Scientist: The target is the carboxypeptidase Y inhibitor from Kluyveromyces, or possibly one domain of it. The site spans its N-terminus, an adjoining helix, and several strands and loops.

The target sequence is: MFASINSAKAIQESLVSHGVVSKVLPSFSSDGSGSLIIQYQSKHPVALGNTLSISNTQEKPELKLLSADADNAKIDTSALYTLCMTDPDAPSSSDNKWSEYCHYLETNLKLSPSAESPMALDLSSSSGDVLVPYMGPAPPKGTGPHRYVWILAQQSPDKAPGEIKDRPNWGFGKPGAGFQHYAEQFNLTPVAVNFFYAENK

The starting design, an 82-residue helical minibinder, is: MEKEELEKLKEELTEEVNELMEKKGLYYAEVFAYFMFGIYQLQKSKIIDDEESQELYEFVSEKIDEVEKKVKERKKKAKKKQ

Predicted complex (target, then binder):
């Protein structure tokens, strides 16, 4: 049925068309990146800008990284990784006072093979340091849909990423500051991205 | 899409989940990614709308889980008979 899917093209197309690249990850290219497989409550997948309910997304999801082919693989399994979820639309898409809002931040994560899928790496282990515990989507009522962006980034061997002081603006104290500012400070390289919308009508 | 068309599509997706996992032996993550990107392309091409795409994501996720459990039980029974 879906005989041939170029996953890198689909990822890039969605990230660009939904403004995720311009807002959150201005230099990200999905060419050679892995696919970030995310499933809430074992049956509600994150799928490049789909809408999920607030009630189904309150617990941390299952996450896996499906490796790219060997010619374009960016995945170094000996490296440490940072995993986060960020909302660039806090309190709304037209008001970035609290953006980006950090909903999850785990550092020093070691990727491990998935027993269920040999081409996949499990990200749901507790091997890393959880600096910001998972907070599910909590968009204010009447503010429209919010983007919730999951990012996996490779850490530099020379510098462990540090704590953040607060969820709004990732603690930088500057509206709009978030993942990109953190990644520049700690030399992180994004390797996989996925996202969904949630709204409190 | 009409309700009858959507139900026929669900039947086709179910048949393909069984084909990929039971007959071809593909693993959970590969099958999940295949359908996730496939349903995304249907929505992007406007063959289905946002509500239909969400319904299909949930439907396929449930079918993959059901078939995975079935495959695991068969392997468990086959090991006991050895």
């Amino acid at each position: 049925m879906f005989a041939s899917i170029n996953s890198a093209k689909a990822i890039q197309e969605s990230l660009v068309s939904h403004g995720v690249v311009s807002k959150v990850l201005p230099s990200f290219s999905s060419d050679g990146s892995g696919s970030l497989i995310i499933q809430y409550q074992s049956k509600h997948p994150v799928a490049l800008g789909n809408t999920l309910s607030i009630s189904n997304t309150q617990e941390k999801p299952e996450l896996k990284l499906l490796s790219a082919d060997a010619d374009n693989a960016k995945i170094d399994t000996s490296a440490l990784y940072t995993l986060c979820m960020t909302d660039p639309d806090a309190p709304s898409s037209s008001d970035n006072k609290w953006s980006e809002y950090c909903h999850y931040l785990e550092t020093n994560l070691k990727l491990s093979p998935s027993a269920e899928s040999p081409m996949a790496l499990d990200l749901s282990s507790s091997s890393g340091d959880v600096l910001v515990p998972y907070m599910g989507p909590a968009p204010p009522k009447g503010t429209g849909p919010h983007r919730y962006v999951w990012i996996l980034a490779q850490q530099s061997p020379d510098k462990a990423p540090g704590e953040i002081k607060d969820r709004p603006n990732w603690g930088f104290g500057k509206p709009g500051a978030g993942f990109q500012h953190y990644a520049e400070q700690f030399n992180l390289t994004p390797v996989a991205v996925n996202f969904f919308y949630a709204e409190n009508k | 899409m009409e309700k009858e068309e959507l139900e026929k599509l669900k039947e086709e997706l179910t048949e393909e989940v069984n084909e990929l996992m039971e007959k071809k032996g593909l693993y959970y993550a590969e099958v999940f990614a295949y359908f996730m990107f496939g349903i995304y392309q249907l929505q992007k091409s406007k063959i289905i709308d946002d509500e239909e795409s969400q319904e299909l994501y949930e439907f396929v996720s449930e079918k993959i889980d059901e078939v995975e459990k079935k495959v695991k039980e068969r392997k468990k029974k086959a090991k006991k008979k050895q």

What kind of evidence is there?

Colleague: All structures and changes in binding are computed, with no confirmation by measurement. Each design is compared with the best design so far, and every swap is in the binder.

Scientist: What does phenylalanine 35 to lysine do, in the second helix?

Colleague: It is computed to be unfavorable. The binder's Phe35 rests against the target's Phe2, and with lysine there is no reliable binding pose. A charged, flexible chain is probably a poor partner for that ring.

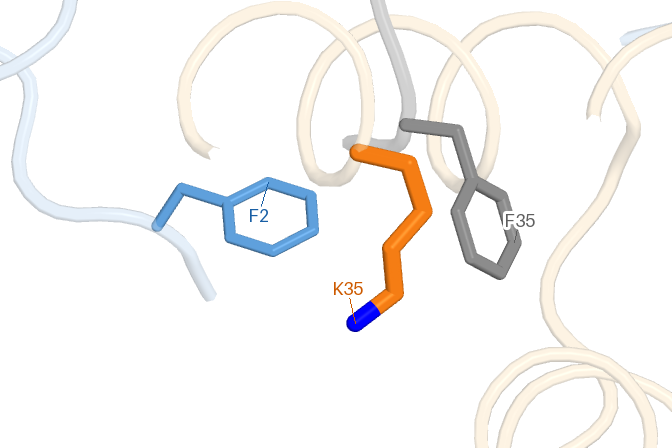
Phenylalanine 35 to lysine beside the target's Phe2, with the old side chain gray, the new one orange and target residues blue. Here and below, any dashes link polar atoms that lie close in one sampled model; the text counts only contacts that most of the models share.

Scientist: And its neighbor, tyrosine 34 to asparagine?

Colleague: That too is computed to be unfavorable. Tyr34 hydrogen bonds to the backbone of the target's Met1 and Phe2 while packing against Phe2. With asparagine the pose becomes uncertain. It can form hydrogen bonds, but likely lacks the reach and broad surface to do both jobs.

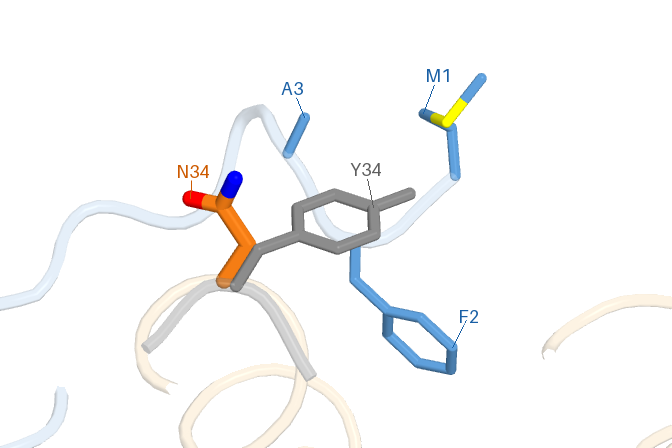
Tyrosine 34 to asparagine, with the target's Met1, Phe2 and Ala3.

Scientist: What about phenylalanine 32 to glycine, on the same helix?

Colleague: The computed effect is strongly unfavorable. Phe32 lies across the target's Ile37, Gln39 and Pro45, whereas the glycine design has no dependable placement. Removing the side chain presumably leaves that patch uncovered, and glycine also tends to loosen helices.

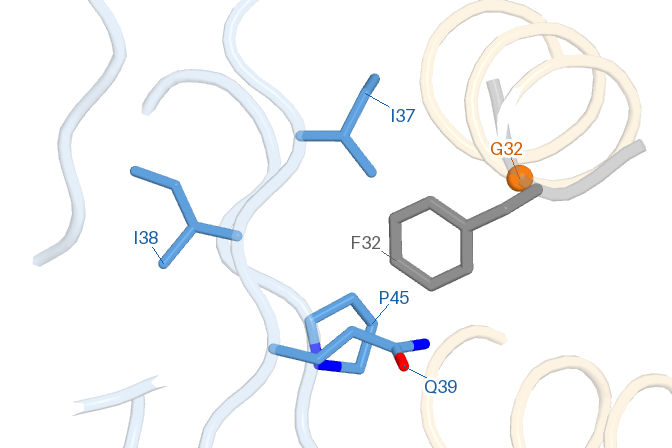
Phenylalanine 32 to glycine, with the target's Ile37, Ile38, Gln39 and Pro45.

Scientist: Suppose glycine 38 to leucine and tyrosine 40 to phenylalanine come together, both in the second helix.

Colleague: The pair is computed to be very unfavorable. Gly38 only grazes the target's Phe2 and Ile5, while Tyr40 packs against its Ala10, Ser14 and Leu48. No convincing pose emerges after the swaps. Leucine may not fit, or the tyrosine hydroxyl may matter; this design cannot separate the two.

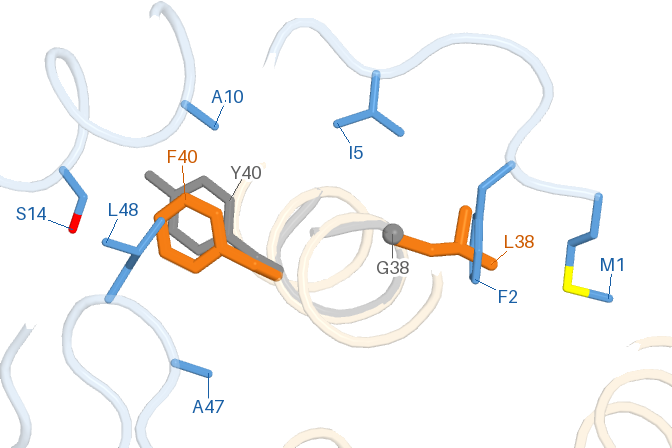
Glycine 38 to leucine and tyrosine 40 to phenylalanine, laid onto the earlier pose near the target's Phe2, Ile5, Ala10, Ser14 and Leu48.

Scientist: How does alanine 33 to tyrosine fare?

Colleague: It comes out as highly unfavorable in the computation. Ala33, also in the second helix, lightly brushes the target's Ile37 and Leu66. Tyrosine leaves the pose unresolved, which suggests too little room for a ring. A light contact need not mean there is space to fill.

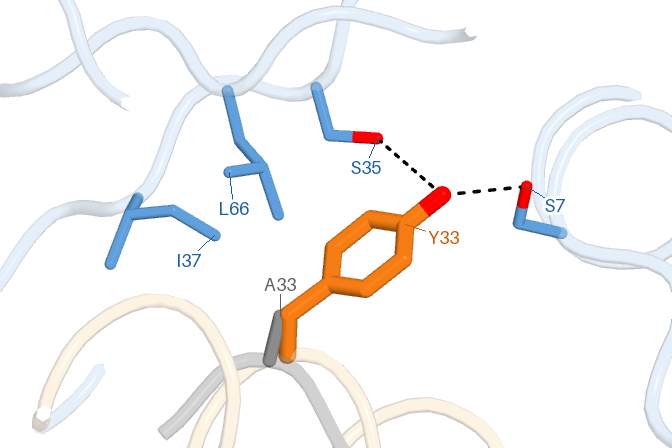
Alanine 33 to tyrosine, with the target's Ser7, Ser35, Ile37 and Leu66.

Scientist: And glutamate 30 to arginine, a helical turn earlier?

Colleague: Binding is computed to change very unfavorably. Glu30 leans on the target's Met119, and the arginine design finds no trustworthy pose. The swap reverses the charge and lengthens the side chain, but the original contact is not a salt bridge, so the contacts leave the cause open.

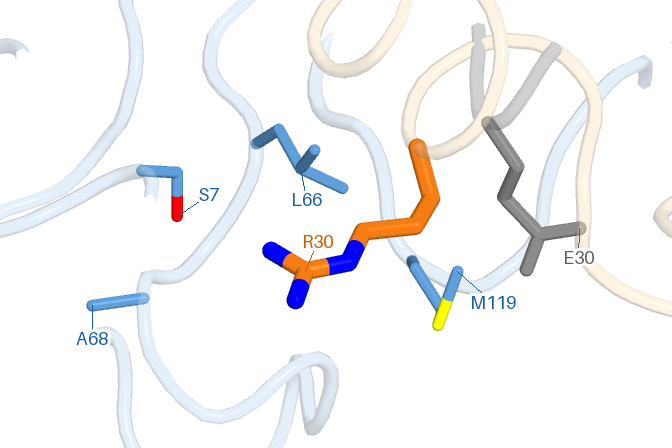
Glutamate 30 to arginine, with the target's Ser7, Leu66, Ala68 and Met119.

Scientist: In the third helix, what comes of tyrosine 57 to leucine?

Colleague: This swap is computed to be strongly favorable, and it becomes part of the best design so far. Tyr57 packs against the target's Pro45 and Ala47, while leucine keeps only Ala47. That loss does not explain the gain. Perhaps a compact, helix-friendly hydrophobic residue lets the binder settle more comfortably.

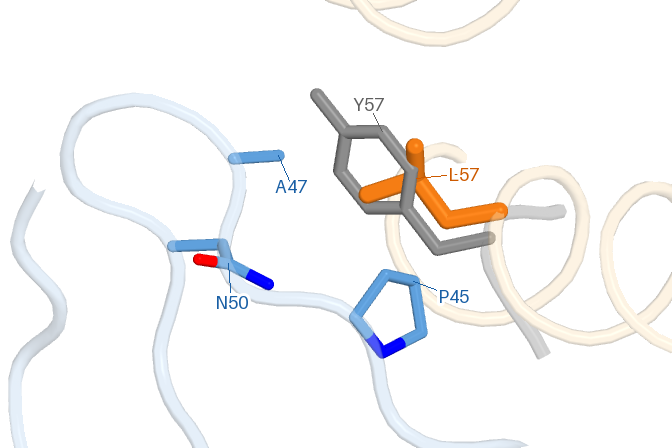
Tyrosine 57 to leucine, with the target's Pro45, Ala47 and Asn50.

Scientist: With Leu57 in place, what about glutamate 58 to glutamine next door?

Colleague: It is computed to be markedly unfavorable. Glu58 hydrogen bonds to the target's His44. Glutamine keeps that bond and adds one to the backbone of the target's Lys43. Elsewhere, the binder's Tyr40 and Gln54 gain bonds to the target's backbone. These additions cannot account for the result, but the negative charge may be valuable near Lys43 and His44.

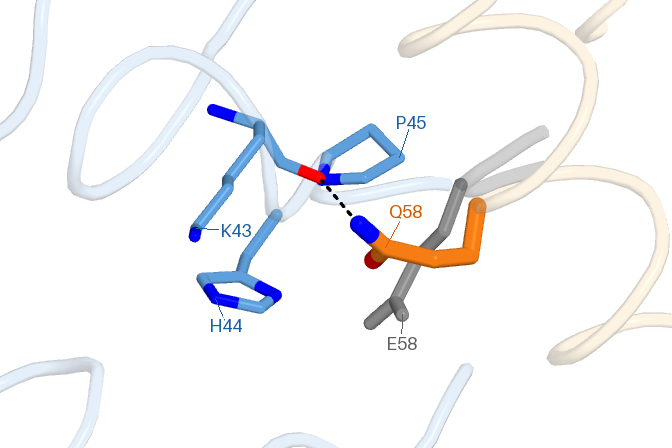
Glutamate 58 to glutamine, with the target's Lys43, His44 and Pro45.

Scientist: Farther along that helix, what does lysine 72 to proline do?

Colleague: The computed effect is about neutral, and the swap is not kept. In the best design so far, Lys72 only skims the target's Glu116, and proline makes no lasting contact. Proline usually disrupts helices, so the tolerance suggests this stretch contributes little to the interface.

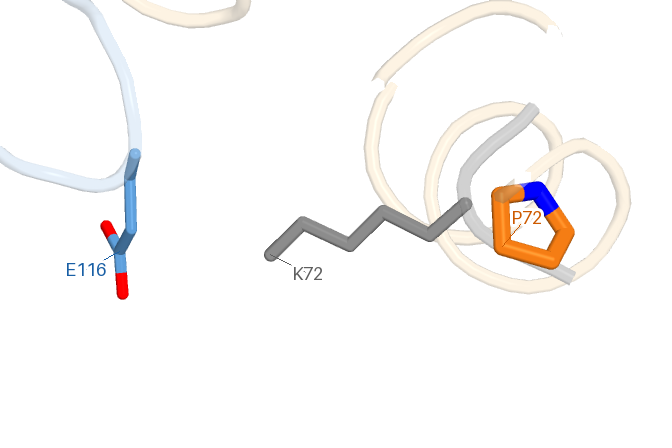
Lysine 72 to proline, with the target's Glu116.

Scientist: Back in the second helix, how about glutamate 30 to tyrosine?

Colleague: That design is computed to be sharply unfavorable. Tyrosine gives up the packing on the target's Met119 and only brushes its Leu66 and Ala68. The binder's Phe37 also loses the target's Ala10, although Lys72 gains a salt bridge to the target's Glu116. Arginine and tyrosine are both larger than glutamate and lack its negative charge, so either property could matter.

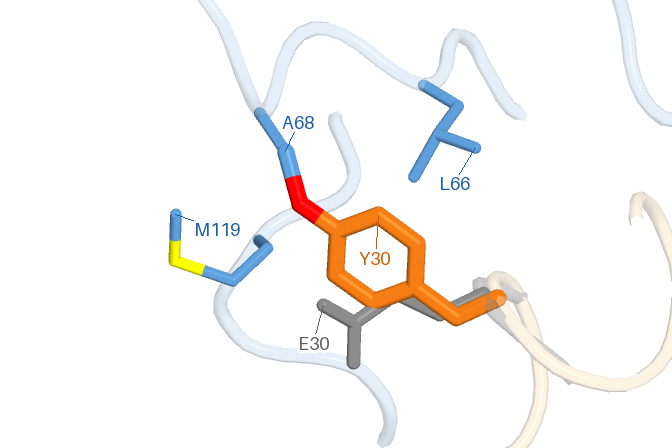
Glutamate 30 to tyrosine, with the target's Leu66, Ala68 and Met119.

Scientist: What if alanine 29 to phenylalanine accompanies leucine 57 to isoleucine?

Colleague: Together they are computed to be very unfavorable. Ala29, early in the second helix, hydrogen bonds through its backbone to the target's Ser117, and Leu57 packs on the target's Ala47. The new design has no well-defined pose. A ring could crowd that close backbone approach, and isoleucine suits helices less well than leucine, but neither swap can be singled out.

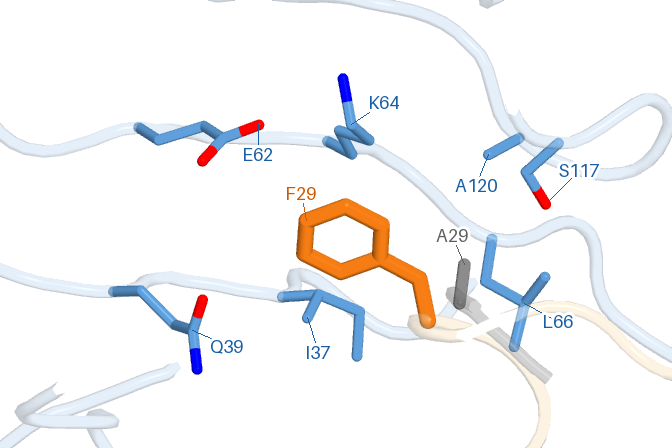
Alanine 29 to phenylalanine, with nearby target residues including Ile37, Leu66, Ser117 and Ala120.

Scientist: And serine 61 to phenylalanine, in the third helix?

Colleague: The computation rates it favorable, so Phe61 joins Leu57 in the best design so far. Serine's hydrogen bond to the target's Gln39 gives way to a ring packed on the target's Pro45. The binder's Tyr28 and Phe32 gain packing on the target's Gln39 and Ile38, respectively, and Tyr40 bonds to its Glu13. Aromatic rings pair well with proline, which may help offset the hydrogen bonds that the binder's Gln54 and Glu58 lose.

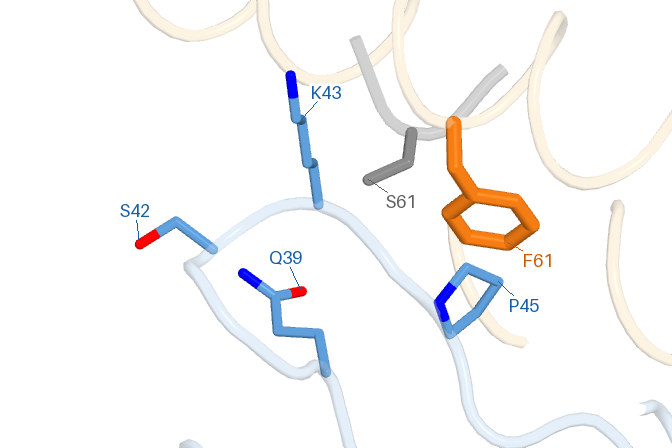
Serine 61 to phenylalanine, with the target's Gln39, Ser42, Lys43 and Pro45.

Scientist: What happens with tyrosine 28 to histidine plus tyrosine 34 to glutamate, both in the second helix?

Colleague: The combination is computed to be unfavorable. Tyr28 packs on and hydrogen bonds to the target's Gln39, which histidine hardly reaches. Glutamate loses Tyr34's bonds to the backbone of the target's Met1 and Phe2, and only grazes Phe2. The binder's Glu16 also loses its bond to Met1. This fits the asparagine result at position 34, though either swap could contribute.

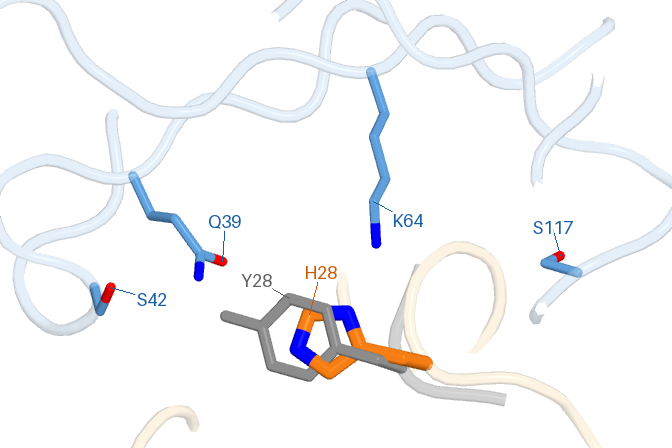
Tyrosine 28 to histidine, with the target's Gln39, Ser42, Lys64 and Ser117.

Scientist: And tyrosine 27 to leucine with phenylalanine 61 to aspartate?

Colleague: Their computed effect is heavily unfavorable. Tyr27, in the loop before the second helix, packs on the target's Ser117 and Pro118, while Phe61 covers the target's Pro45. No credible pose remains. Each swap takes a ring away from a proline, and aspartate puts charge by a nonpolar surface, so either might be responsible.

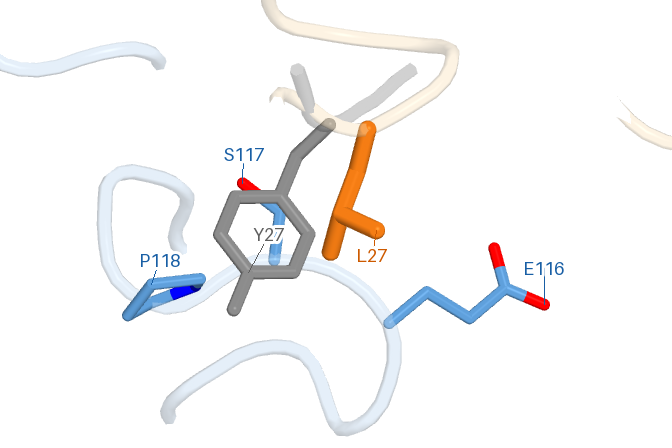
Tyrosine 27 to leucine, with the target's Glu116, Ser117 and Pro118.

Scientist: How about glutamine 41 to aspartate with glutamine 54 to asparagine?

Colleague: This pair is computed to be favorable, and both swaps are kept. In the second helix, Asp41 packs on the target's Ile5 as glutamine does. In the third, Asn54 retains the packing on the target's Thr51 and adds a hydrogen bond to its backbone. The binder's Tyr27 gains contact with the target's Met119, and Tyr28 trades its bond to the target's Gln39 for a backbone bond to Ser117. The shorter side chains may allow a closer fit, but the credit cannot be divided.

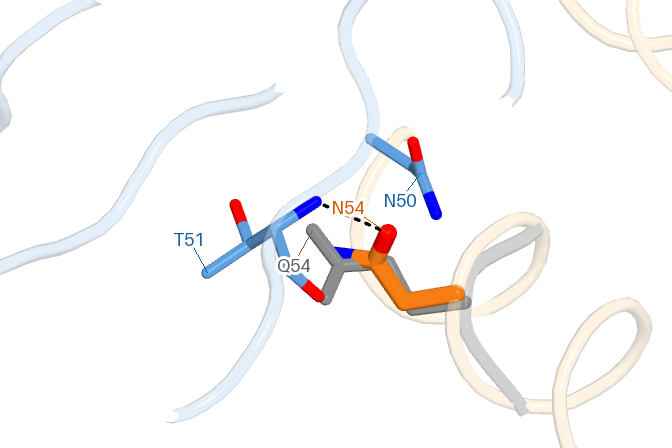
Glutamine 54 to asparagine, with the target's Asn50 and Thr51.

Scientist: Which design is best overall?

Colleague: The one carrying Asp41, Asn54, Leu57 and Phe61. It is computed to be far more favorable than the start, with a confidently predicted interface.

Its sequence is: MEKEELEKLKEELTEEVNELMEKKGLYYAEVFAYFMFGIYDLQKSKIIDDEESNELLEFVFEKIDEVEKKVKERKKKAKKKQ

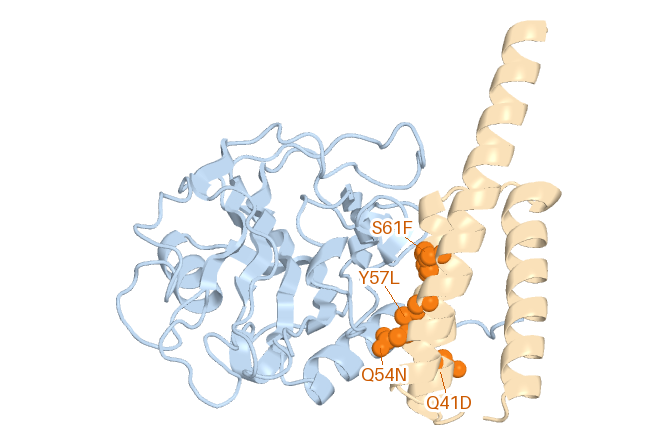
The whole final complex, with the target pale blue, the binder pale orange and side chains that differ from the start as orange spheres.

Scientist: So what does this target want from a binder?

Colleague: The predictions favor an aromatic second helix, with Phe32 over the target's Ile37 and Pro45, and Tyr34 and Phe35 at the target's Phe2. The binder's Phe37 and Tyr40 cover the target's Ala10 and Leu48, though neither is varied alone. On the third helix, they favor leucine at 57 against the target's Ala47, a ring at 61 on its Pro45, and glutamate at 58 near its His44. Asp41 and Asn54 are supported only as a pair.

They disfavor removing the rings at binder positions 32, 34 and 35, putting a bulky ring at 33, and replacing Glu30 with arginine or tyrosine. Keeping 29 and 38 small and 27 and 28 as tyrosine looks prudent, though that rests on paired swaps. Overall, the predictions favor a well-fitted side chain over simply adding contacts.